# Minibinder variants against ribosome-binding factor A

The target is ribosome-binding factor A from Alphaproteobacteria.

Target sequence: MAAGRWESARKYRVGRAVQEALAHVLAGDSLRDPVLREANVTVLEVRMSPDLRRADVFILPFGTDRADAPAELLEHLVRAAPYLAGAVARQARLRYAPKLHFRLDQQLDRAADVDRLLDAPSPVDAA

Starting binder sequence: MEERYYRAVLIQAINTYRRLKRRGKSSEEIEEIIRKQLEVAKKSGIITSEEMEEILREVRKIQ

The predicted pose of the binder on its target:
């Protein structure tokens, strides 16, 4: 019980460090992907796994007024994930580069992501 | 209104401003881009109208 609490606090502290490092990397000019270089990405929250090897990265789905632009951005982030993980680990001075799992986050979608994965596909995901 | 959301949106707005400024966009063009981003965050309930205006004020200080 008590050990789980201070491990949880460490997990949250590392998550915030990853969040800030990732925001810094995405704002820089080191990315080669033109979609990522031009993107206006907000890293809303990073949730670390207990062993700190996985980071669930919630990004805010906005940018342009096109509804499909956030999904396109997500695809490019997923393709870049191994590079971003290394850059983040260096920026945040992590022992291990965590595996980055990007998710689109709207307040309702973040709360509902677990339910949709466990229940039924959304109309968009049912295809 | 949660401080983690406000902080994340503020950090990204500042980083967006600096990036676009480096690329030669005018301050007025950059602010319009950031305003559109913040409207999305506001409509999603991530920030309040007051927080959106506070972020815009912080961005203007960079100029």
């Amino acid at each position: 019980m008590a050990a789980g609490r201070w491990e949880s606090a460490r997990k949250y502290r590392v998550g915030r460090a990853v969040q800030e490092a990732l925001a810094h990397v995405l704002a820089g000019d080191s990315l080669r992907d033109p979609v990522l270089r031009e993107a206006n990405v907000t890293v809303l929250e990073v949730r670390m796994s207990p062993d700190l090897r996985r980071a669930d990265v919630f990004i805010l789905p906005f940018g342009t007024d096109r509804a499909d632009a956030p999904a396109e951005l997500l695809e490019h982030l997923v393709r870049a994930a191994p590079y971003l993980a290394g850059a983040v680990a260096r920026q945040a001075r992590l022992r291990y580069a965590p595996k980055l799992h990007f998710r689109l986050d709207q307040q309702l979608d973040r709360a509902a992501d677990v339910d949709r994965l466990l229940d039924a596909p959304s109309p968009v995901d049912a295809a | 209104m949660e401080e983690r959301y406000y902080r994340a949106v503020l950090i990204q707005a500042i980083n967006t401003y600096r990036r676009l400024k480096r690329r030669g966009k005018s301050s007025e063009e950059i602010e319009e881009i950031i305003r559109k981003q913040l409207e999305v965050a506001k409509k999603s309930g991530i920030i309040t109208s007051e927080e959106m205006e506070e972020i815009l004020r912080e961005v203007r200080k960079i100029q």

All structures and binding changes described here are computed predictions, not laboratory measurements.

## 1. Q12A, R19K, K36G, V40Y

With these mutations in place, the target is predicted to be engaged better than by the starting binder. On helix 1, A12 keeps contact with target T42 but gives up glutamine's hydrogen bond to the V41 backbone. K19 hydrogen-bonds to target N40 and the R37 and A39 backbones, which arginine only grazed. On helix 2, Y40 rests on target L60 where valine met F62, and position 36 stays off the interface. Elsewhere, binder Y5 gains a hydrogen bond to target E45, while binder R7 loses its salt bridge to E20. No mutation can be credited alone, and all are carried into the parent sequence.

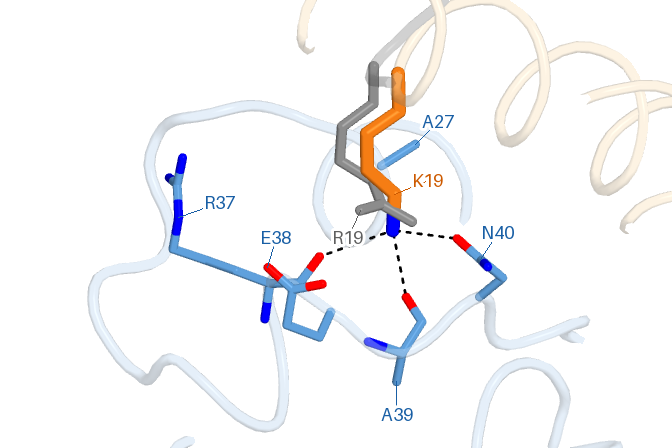
R19K beside target R37, A39 and N40, with the old side chain gray, the new one orange and target residues blue. Throughout, dashed lines are the polar contacts of just the one model drawn; some don't hold up in repeat predictions, and the text doesn't count them.

## 2. Y5W, A12T, R22Y, S44Y

Predicted binding for this variant shows a large loss relative to the parent sequence, and the binder cannot be placed reliably. In the parent, helix 1 residues Y5, A12 and R22 meet target L44/E45, T42 and D29, while S44 on helix 2 is peripheral. Losing the Y5 hydroxyl or the R22 salt bridge could each contribute. The set is dropped.

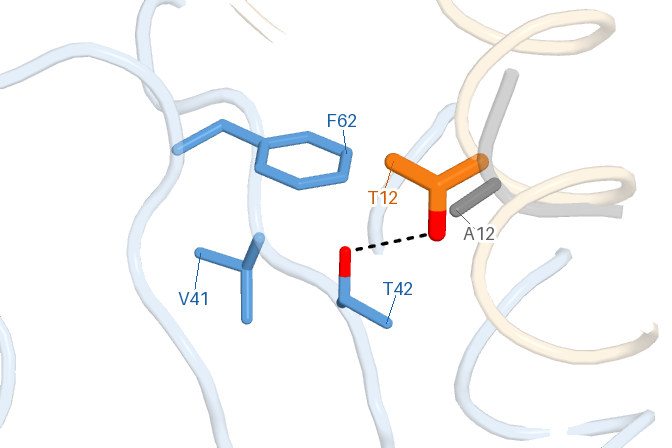
A12T near target V41, T42 and F62.

## 3. Y5V

Y5V appears to impair predicted binding, leaving the binder's placement uncertain. The parent's tyrosine covers target L44 and hydrogen-bonds to E45. Valine is much shorter and has no hydroxyl, so it probably cannot fill both roles. Y5 stays.

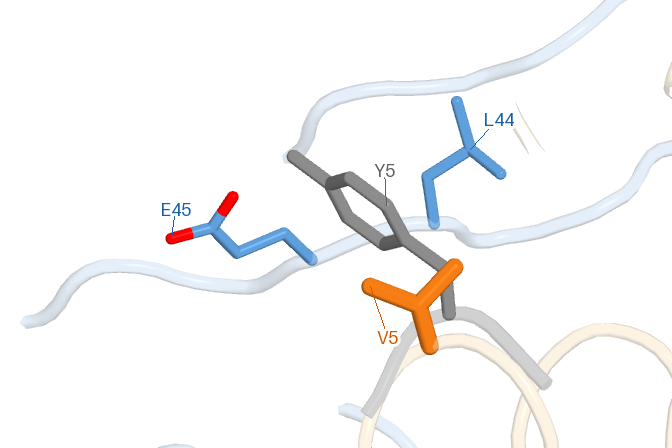
Y5V laid onto the parent's pose, beside target L44 and E45.

## 4. T16K

Put simply, T16K makes this binder stick less tightly in the prediction. T16, on helix 1, sits against target N40, whereas the variant has no dependable bound arrangement. A long, charged lysine may be hard to fit where a compact residue served. T16 stays.

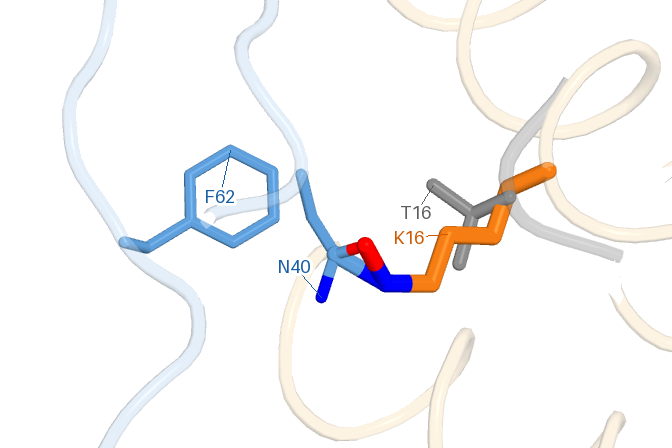
T16K near target N40 and F62.

## 5. I11V, N15Q, K19H, Q37M

With these mutations, the binder's predicted hold loosens sharply, and its position becomes unclear. In the parent, I11 skims target A23, N15 meets A27 and Q37 meets F62. Histidine may lack the reach for K19's hydrogen bonds to the target loop around R37 and N40, but the effects cannot be separated. None is kept.

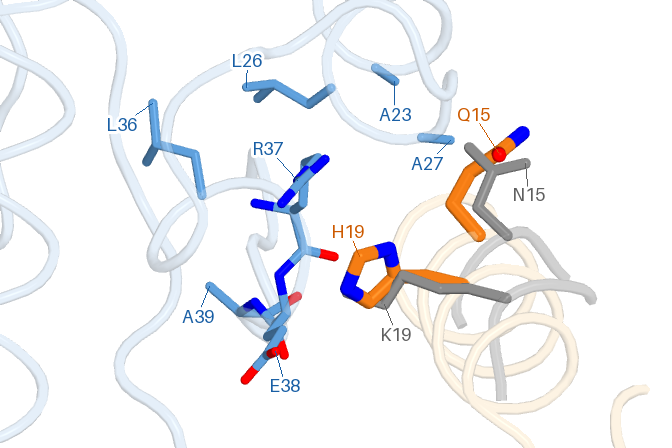
K19H and N15Q near target A23, A27, R37 and A39.

## 6. Q37W

With Q37W in place, the target is predicted to be engaged far worse than by the parent sequence. Q37, on helix 2, lies against target F62. An aromatic residue might seem a natural partner for phenylalanine, but no reliable complex emerges, suggesting that tryptophan is too bulky here. Q37 stays.

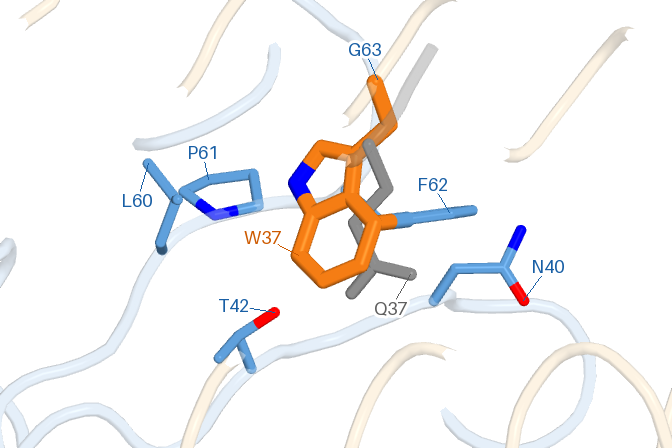
Q37W among target N40, T42, L60 and F62.

## 7. N15L

For the N15L variant, the computed result is a gain in binding over the parent sequence. On helix 1, asparagine met only target A27, while leucine spreads across A23, H24 and A27. A nonpolar side chain probably suits this alanine-rich face of the target helix better than an amide. Binder Y5 also settles against target E45. N15L joins the parent sequence.

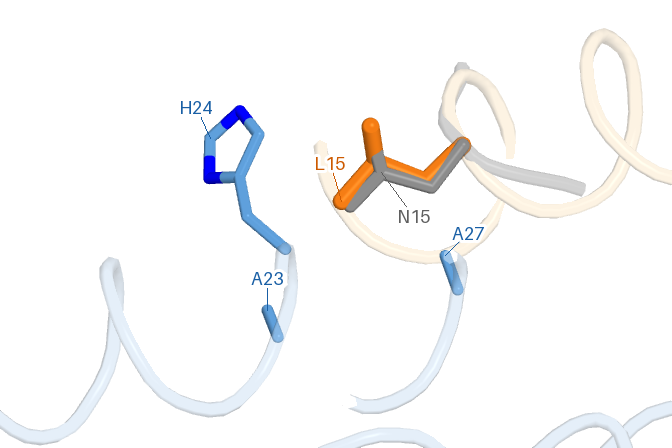
N15L beside target A23, H24 and A27.

## 8. R7G, S27D, S44M

These mutations appear to improve predicted binding. Position 7 on helix 1 and position 27 on helix 2 have no lasting target contact before or after. At position 44, a faint contact with target D109 gives way to a faint one with L60, and binder Y5 lies less closely against target E45. The contacts do not explain the gain. All three mutations are carried forward.

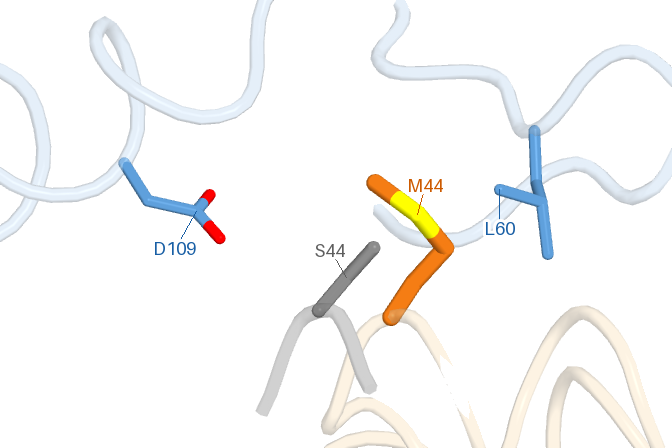
S44M near target L60 and D109.

## 9. Y5A, A8H, R23M, I33L

Put simply, this set makes the binder stick far less tightly in the model, with no trustworthy placement. It removes the Y5 ring and enlarges A8, both of which rest on target L44. It also removes R23's salt bridge to target E38 and hydrogen bond to the R37 backbone. I33, on helix 2, only brushed target N40 and F62. Losing Y5 is a plausible contributor, given variant 3. The set is dropped.

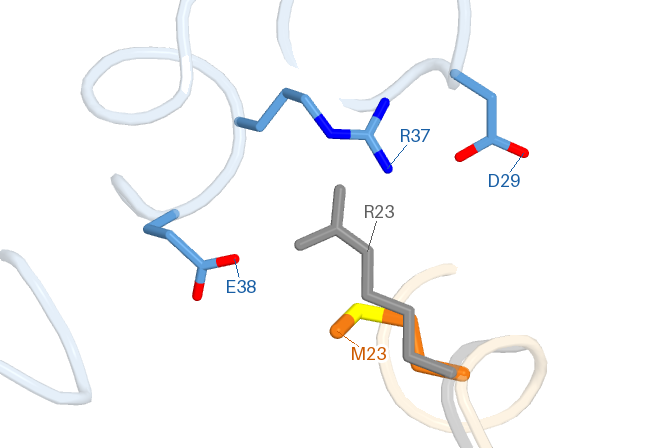
R23M laid onto the parent's pose, near target D29, R37 and E38.

## 10. A12N, Q37H, I46V

With these mutations, the binder's predicted hold is essentially unchanged. N12 retains contact with target T42 and adds hydrogen bonds to N40, T42 and the V41 backbone. H37 stays on target F62 but hydrogen-bonds to N40 instead of T42. Loop residue 46 moves from target L44 to L60. The new bonds may only repay the cost of taking polar groups out of water, or the mutations may offset one another. The parent sequence stands.

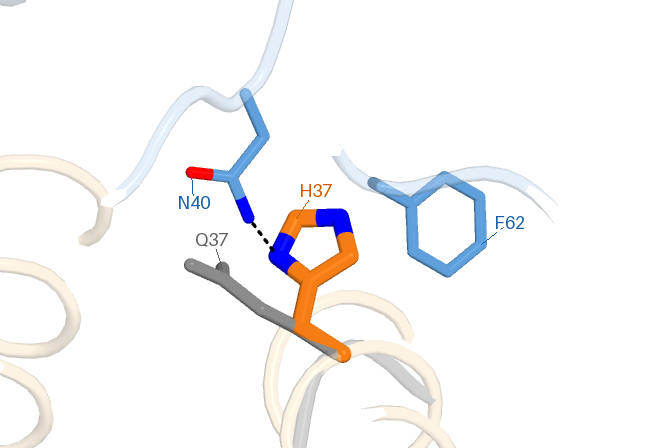
Q37H near target N40 and F62, with the old binder laid onto the new pose.

## 11. R4D

With R4D in place, the target is predicted to be engaged about as well as by the parent sequence. R4, just before helix 1, sits near the like-charged target R47. Aspartate removes that pairing but finds no lasting partner, while binder Y40 picks up target G63. The repulsion probably costs little, and R4 stays.

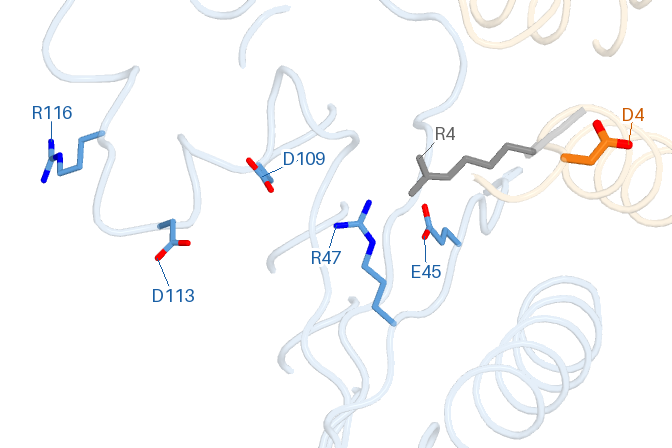
R4D near target E45, R47 and D109.

## 12. A41L

Computed binding for the A41L variant shows a large loss relative to the parent sequence. A41, on helix 2, only grazes target L60. Leucine presses against L60, and the binder shifts on the target. The extra bulk likely displaces the binder instead of filling a gap. A41 stays.

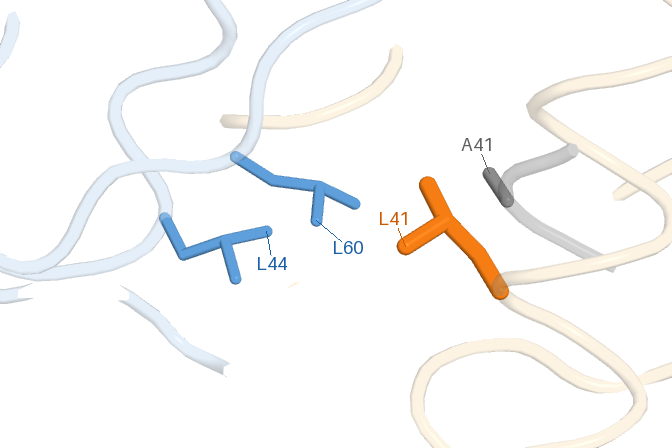
A41L beside target L44 and L60.

## 13. Y5F, A8F, R22E

These helix 1 mutations appear to impair predicted binding severely, and the complex is left ill-defined. F5 lacks the hydroxyl that bonded to target E45, and F8 puts a ring where alanine met L44. E22 places a negative charge where arginine paired with target D29 and bonded to the A27 backbone. Any of these could be responsible, and none is kept.

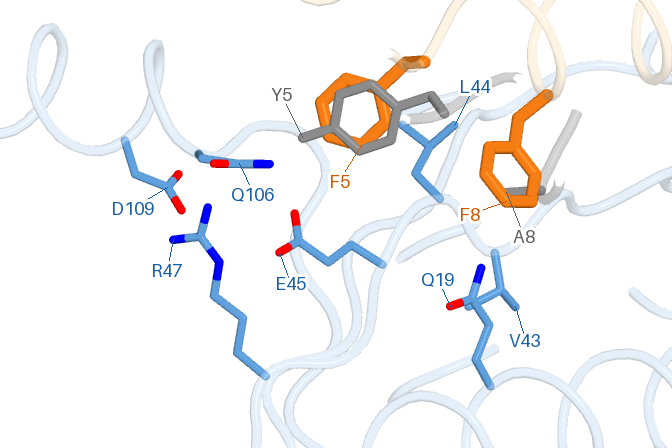
A8F and Y5F near target Q19, V43, L44 and E45.

## 14. Y40H

Put simply, Y40H leaves this binder sticking much as before in the prediction. In this comparison, both rings lie against target L60 and F62, and binder Q37 gains contact with target N40. A smaller, more polar ring seems able to cover the same patch. With no clear gain, Y40 stays.

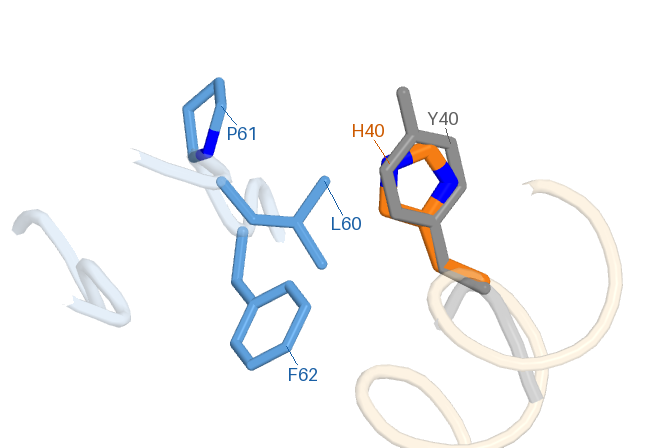
Y40H beside target L60, P61 and F62.

## 15. A8Q

With A8Q, the binder's predicted hold loosens. Alanine sits directly on target L44, whereas glutamine only skims Q19, T42, V43 and L44. A small nonpolar group probably lets helix 1 lie closer to this target strand than a long polar one does. A8 stays.

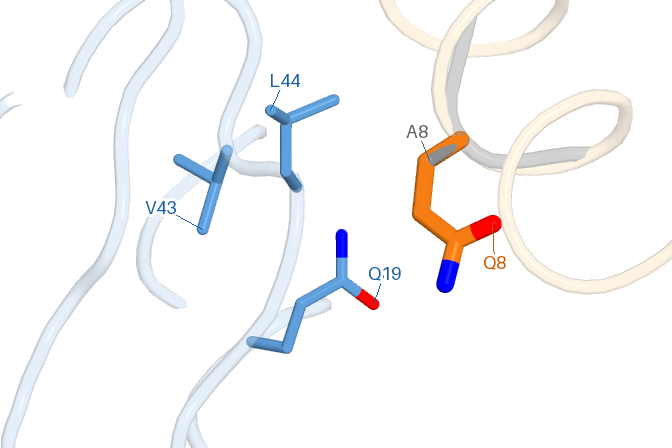
A8Q near target Q19, V43 and L44, with the old binder laid onto the new pose.

## 16. A12Y

With A12Y in place, the target is predicted to be engaged far worse than by the parent sequence. Alanine contacts just target T42. Tyrosine reaches A23, V41, T42 and V43 and hydrogen-bonds to the A23 backbone, but the binder shifts. Since asparagine was tolerated in variant 10, the ring's bulk is the likelier problem than its polarity. A12 stays.

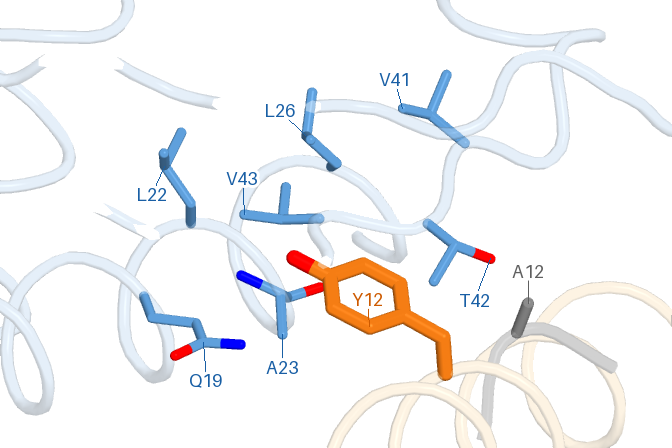
A12Y among target A23, V41, T42 and V43.

## 17. I11L

For the I11L variant, the predicted result is a gain in binding over the parent sequence. Isoleucine has no consistent target contact, but leucine lies against target E20 and A23, and binder Y5 again nestles against E45. Branching farther from the backbone may let leucine reach the target helix, extending the patch covered by binder L15 one turn away. I11L joins the parent sequence.

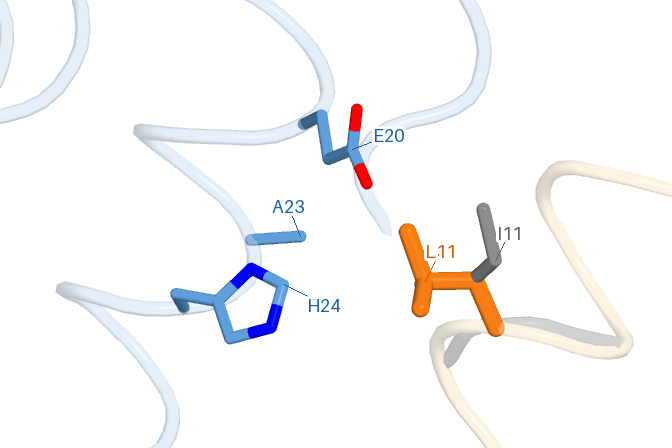
I11L beside target E20, A23 and H24.

## 18. V59I

V59I appears to have essentially no effect on predicted binding. The position is on helix 3, and neither side chain makes lasting contact with the target, which fits a neutral result. V59 stays.

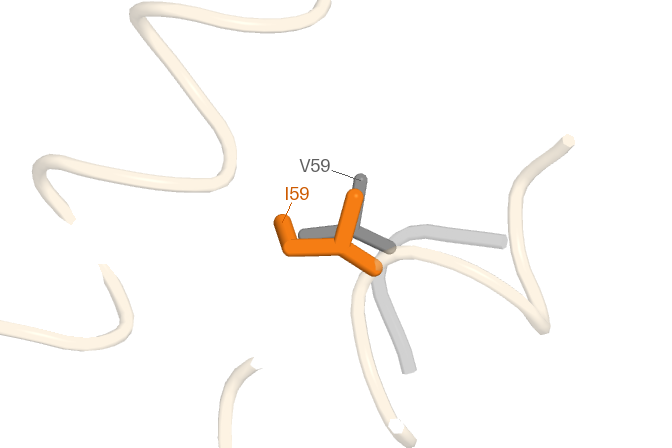
V59I, with no target residue close enough to be drawn.

## 19. Y5N, A12F, L15I, T16A

Put simply, these helix 1 mutations make the binder stick far less tightly in the model. N5 loses target E45 and only brushes L44. F12 reaches target A23 and V41 through V43, much as Y12 did. I15 loses target H24, A16 still meets N40, and binder L11 loses E20. Variants 3 and 16 point toward positions 5 and 12, although no cause is isolated here. The set is dropped.

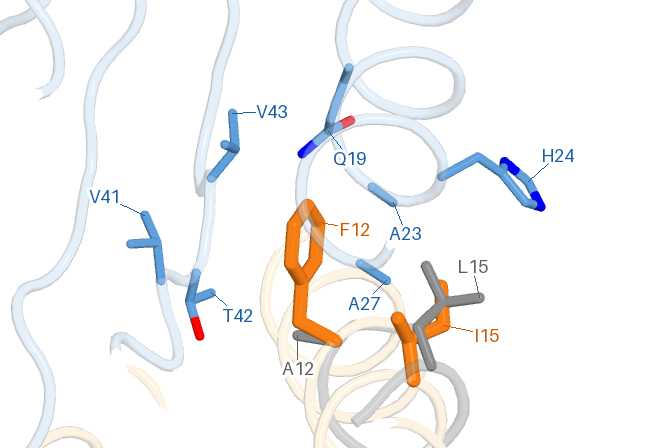
A12F and L15I near target A23, H24, A27 and T42.

## Final design

The best design is variant 17, which carries R7G, I11L, Q12A, N15L, R19K, S27D, K36G, V40Y and S44M. It is predicted to bind far better than the starting binder, with a confidently modelled interface.

Final sequence: MEERYYGAVLLAAILTYRKLKRRGKSDEEIEEIIRGQLEYAKKMGIITSEEMEEILREVRKIQ

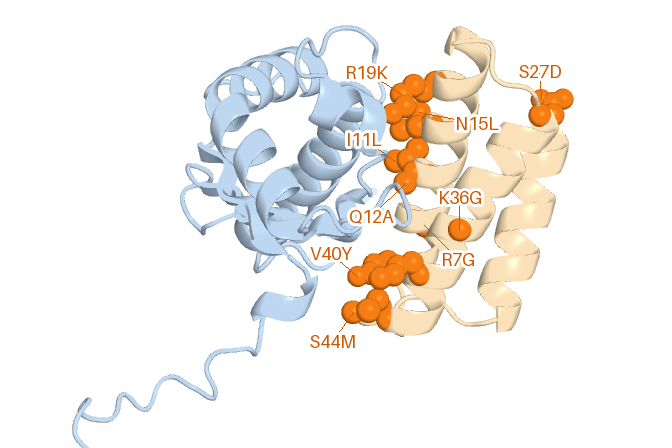
The final complex, with the target pale blue, the binder pale orange and side chains that differ from the start as orange spheres.

## What the predictions favor

Helix 1 carries most of the interface. The predictions favor leucines at binder positions 11 and 15, against the target helix from E20 to A27, and tyrosine at 5, against target L44 and E45. They favor compact residues at 8, 12 and 16, facing target L44, T42 and N40. The long, basic K19, R22 and R23 bond to the target's loop, with R22 pairing with D29, although none was tested alone.

On helix 2, a medium-sized residue suits position 37 beside target F62, and tyrosine or histidine suits position 40 over L60. Binder M44 and I46 complete the final interface at target Q106 and L44.

The predictions disfavor replacing Y5 with a small residue, putting long polar side chains at 8 or 16, and adding bulk such as tyrosine at 12, tryptophan at 37 or leucine at 41. Extra contacts seem to help only when the binder can make them without being displaced.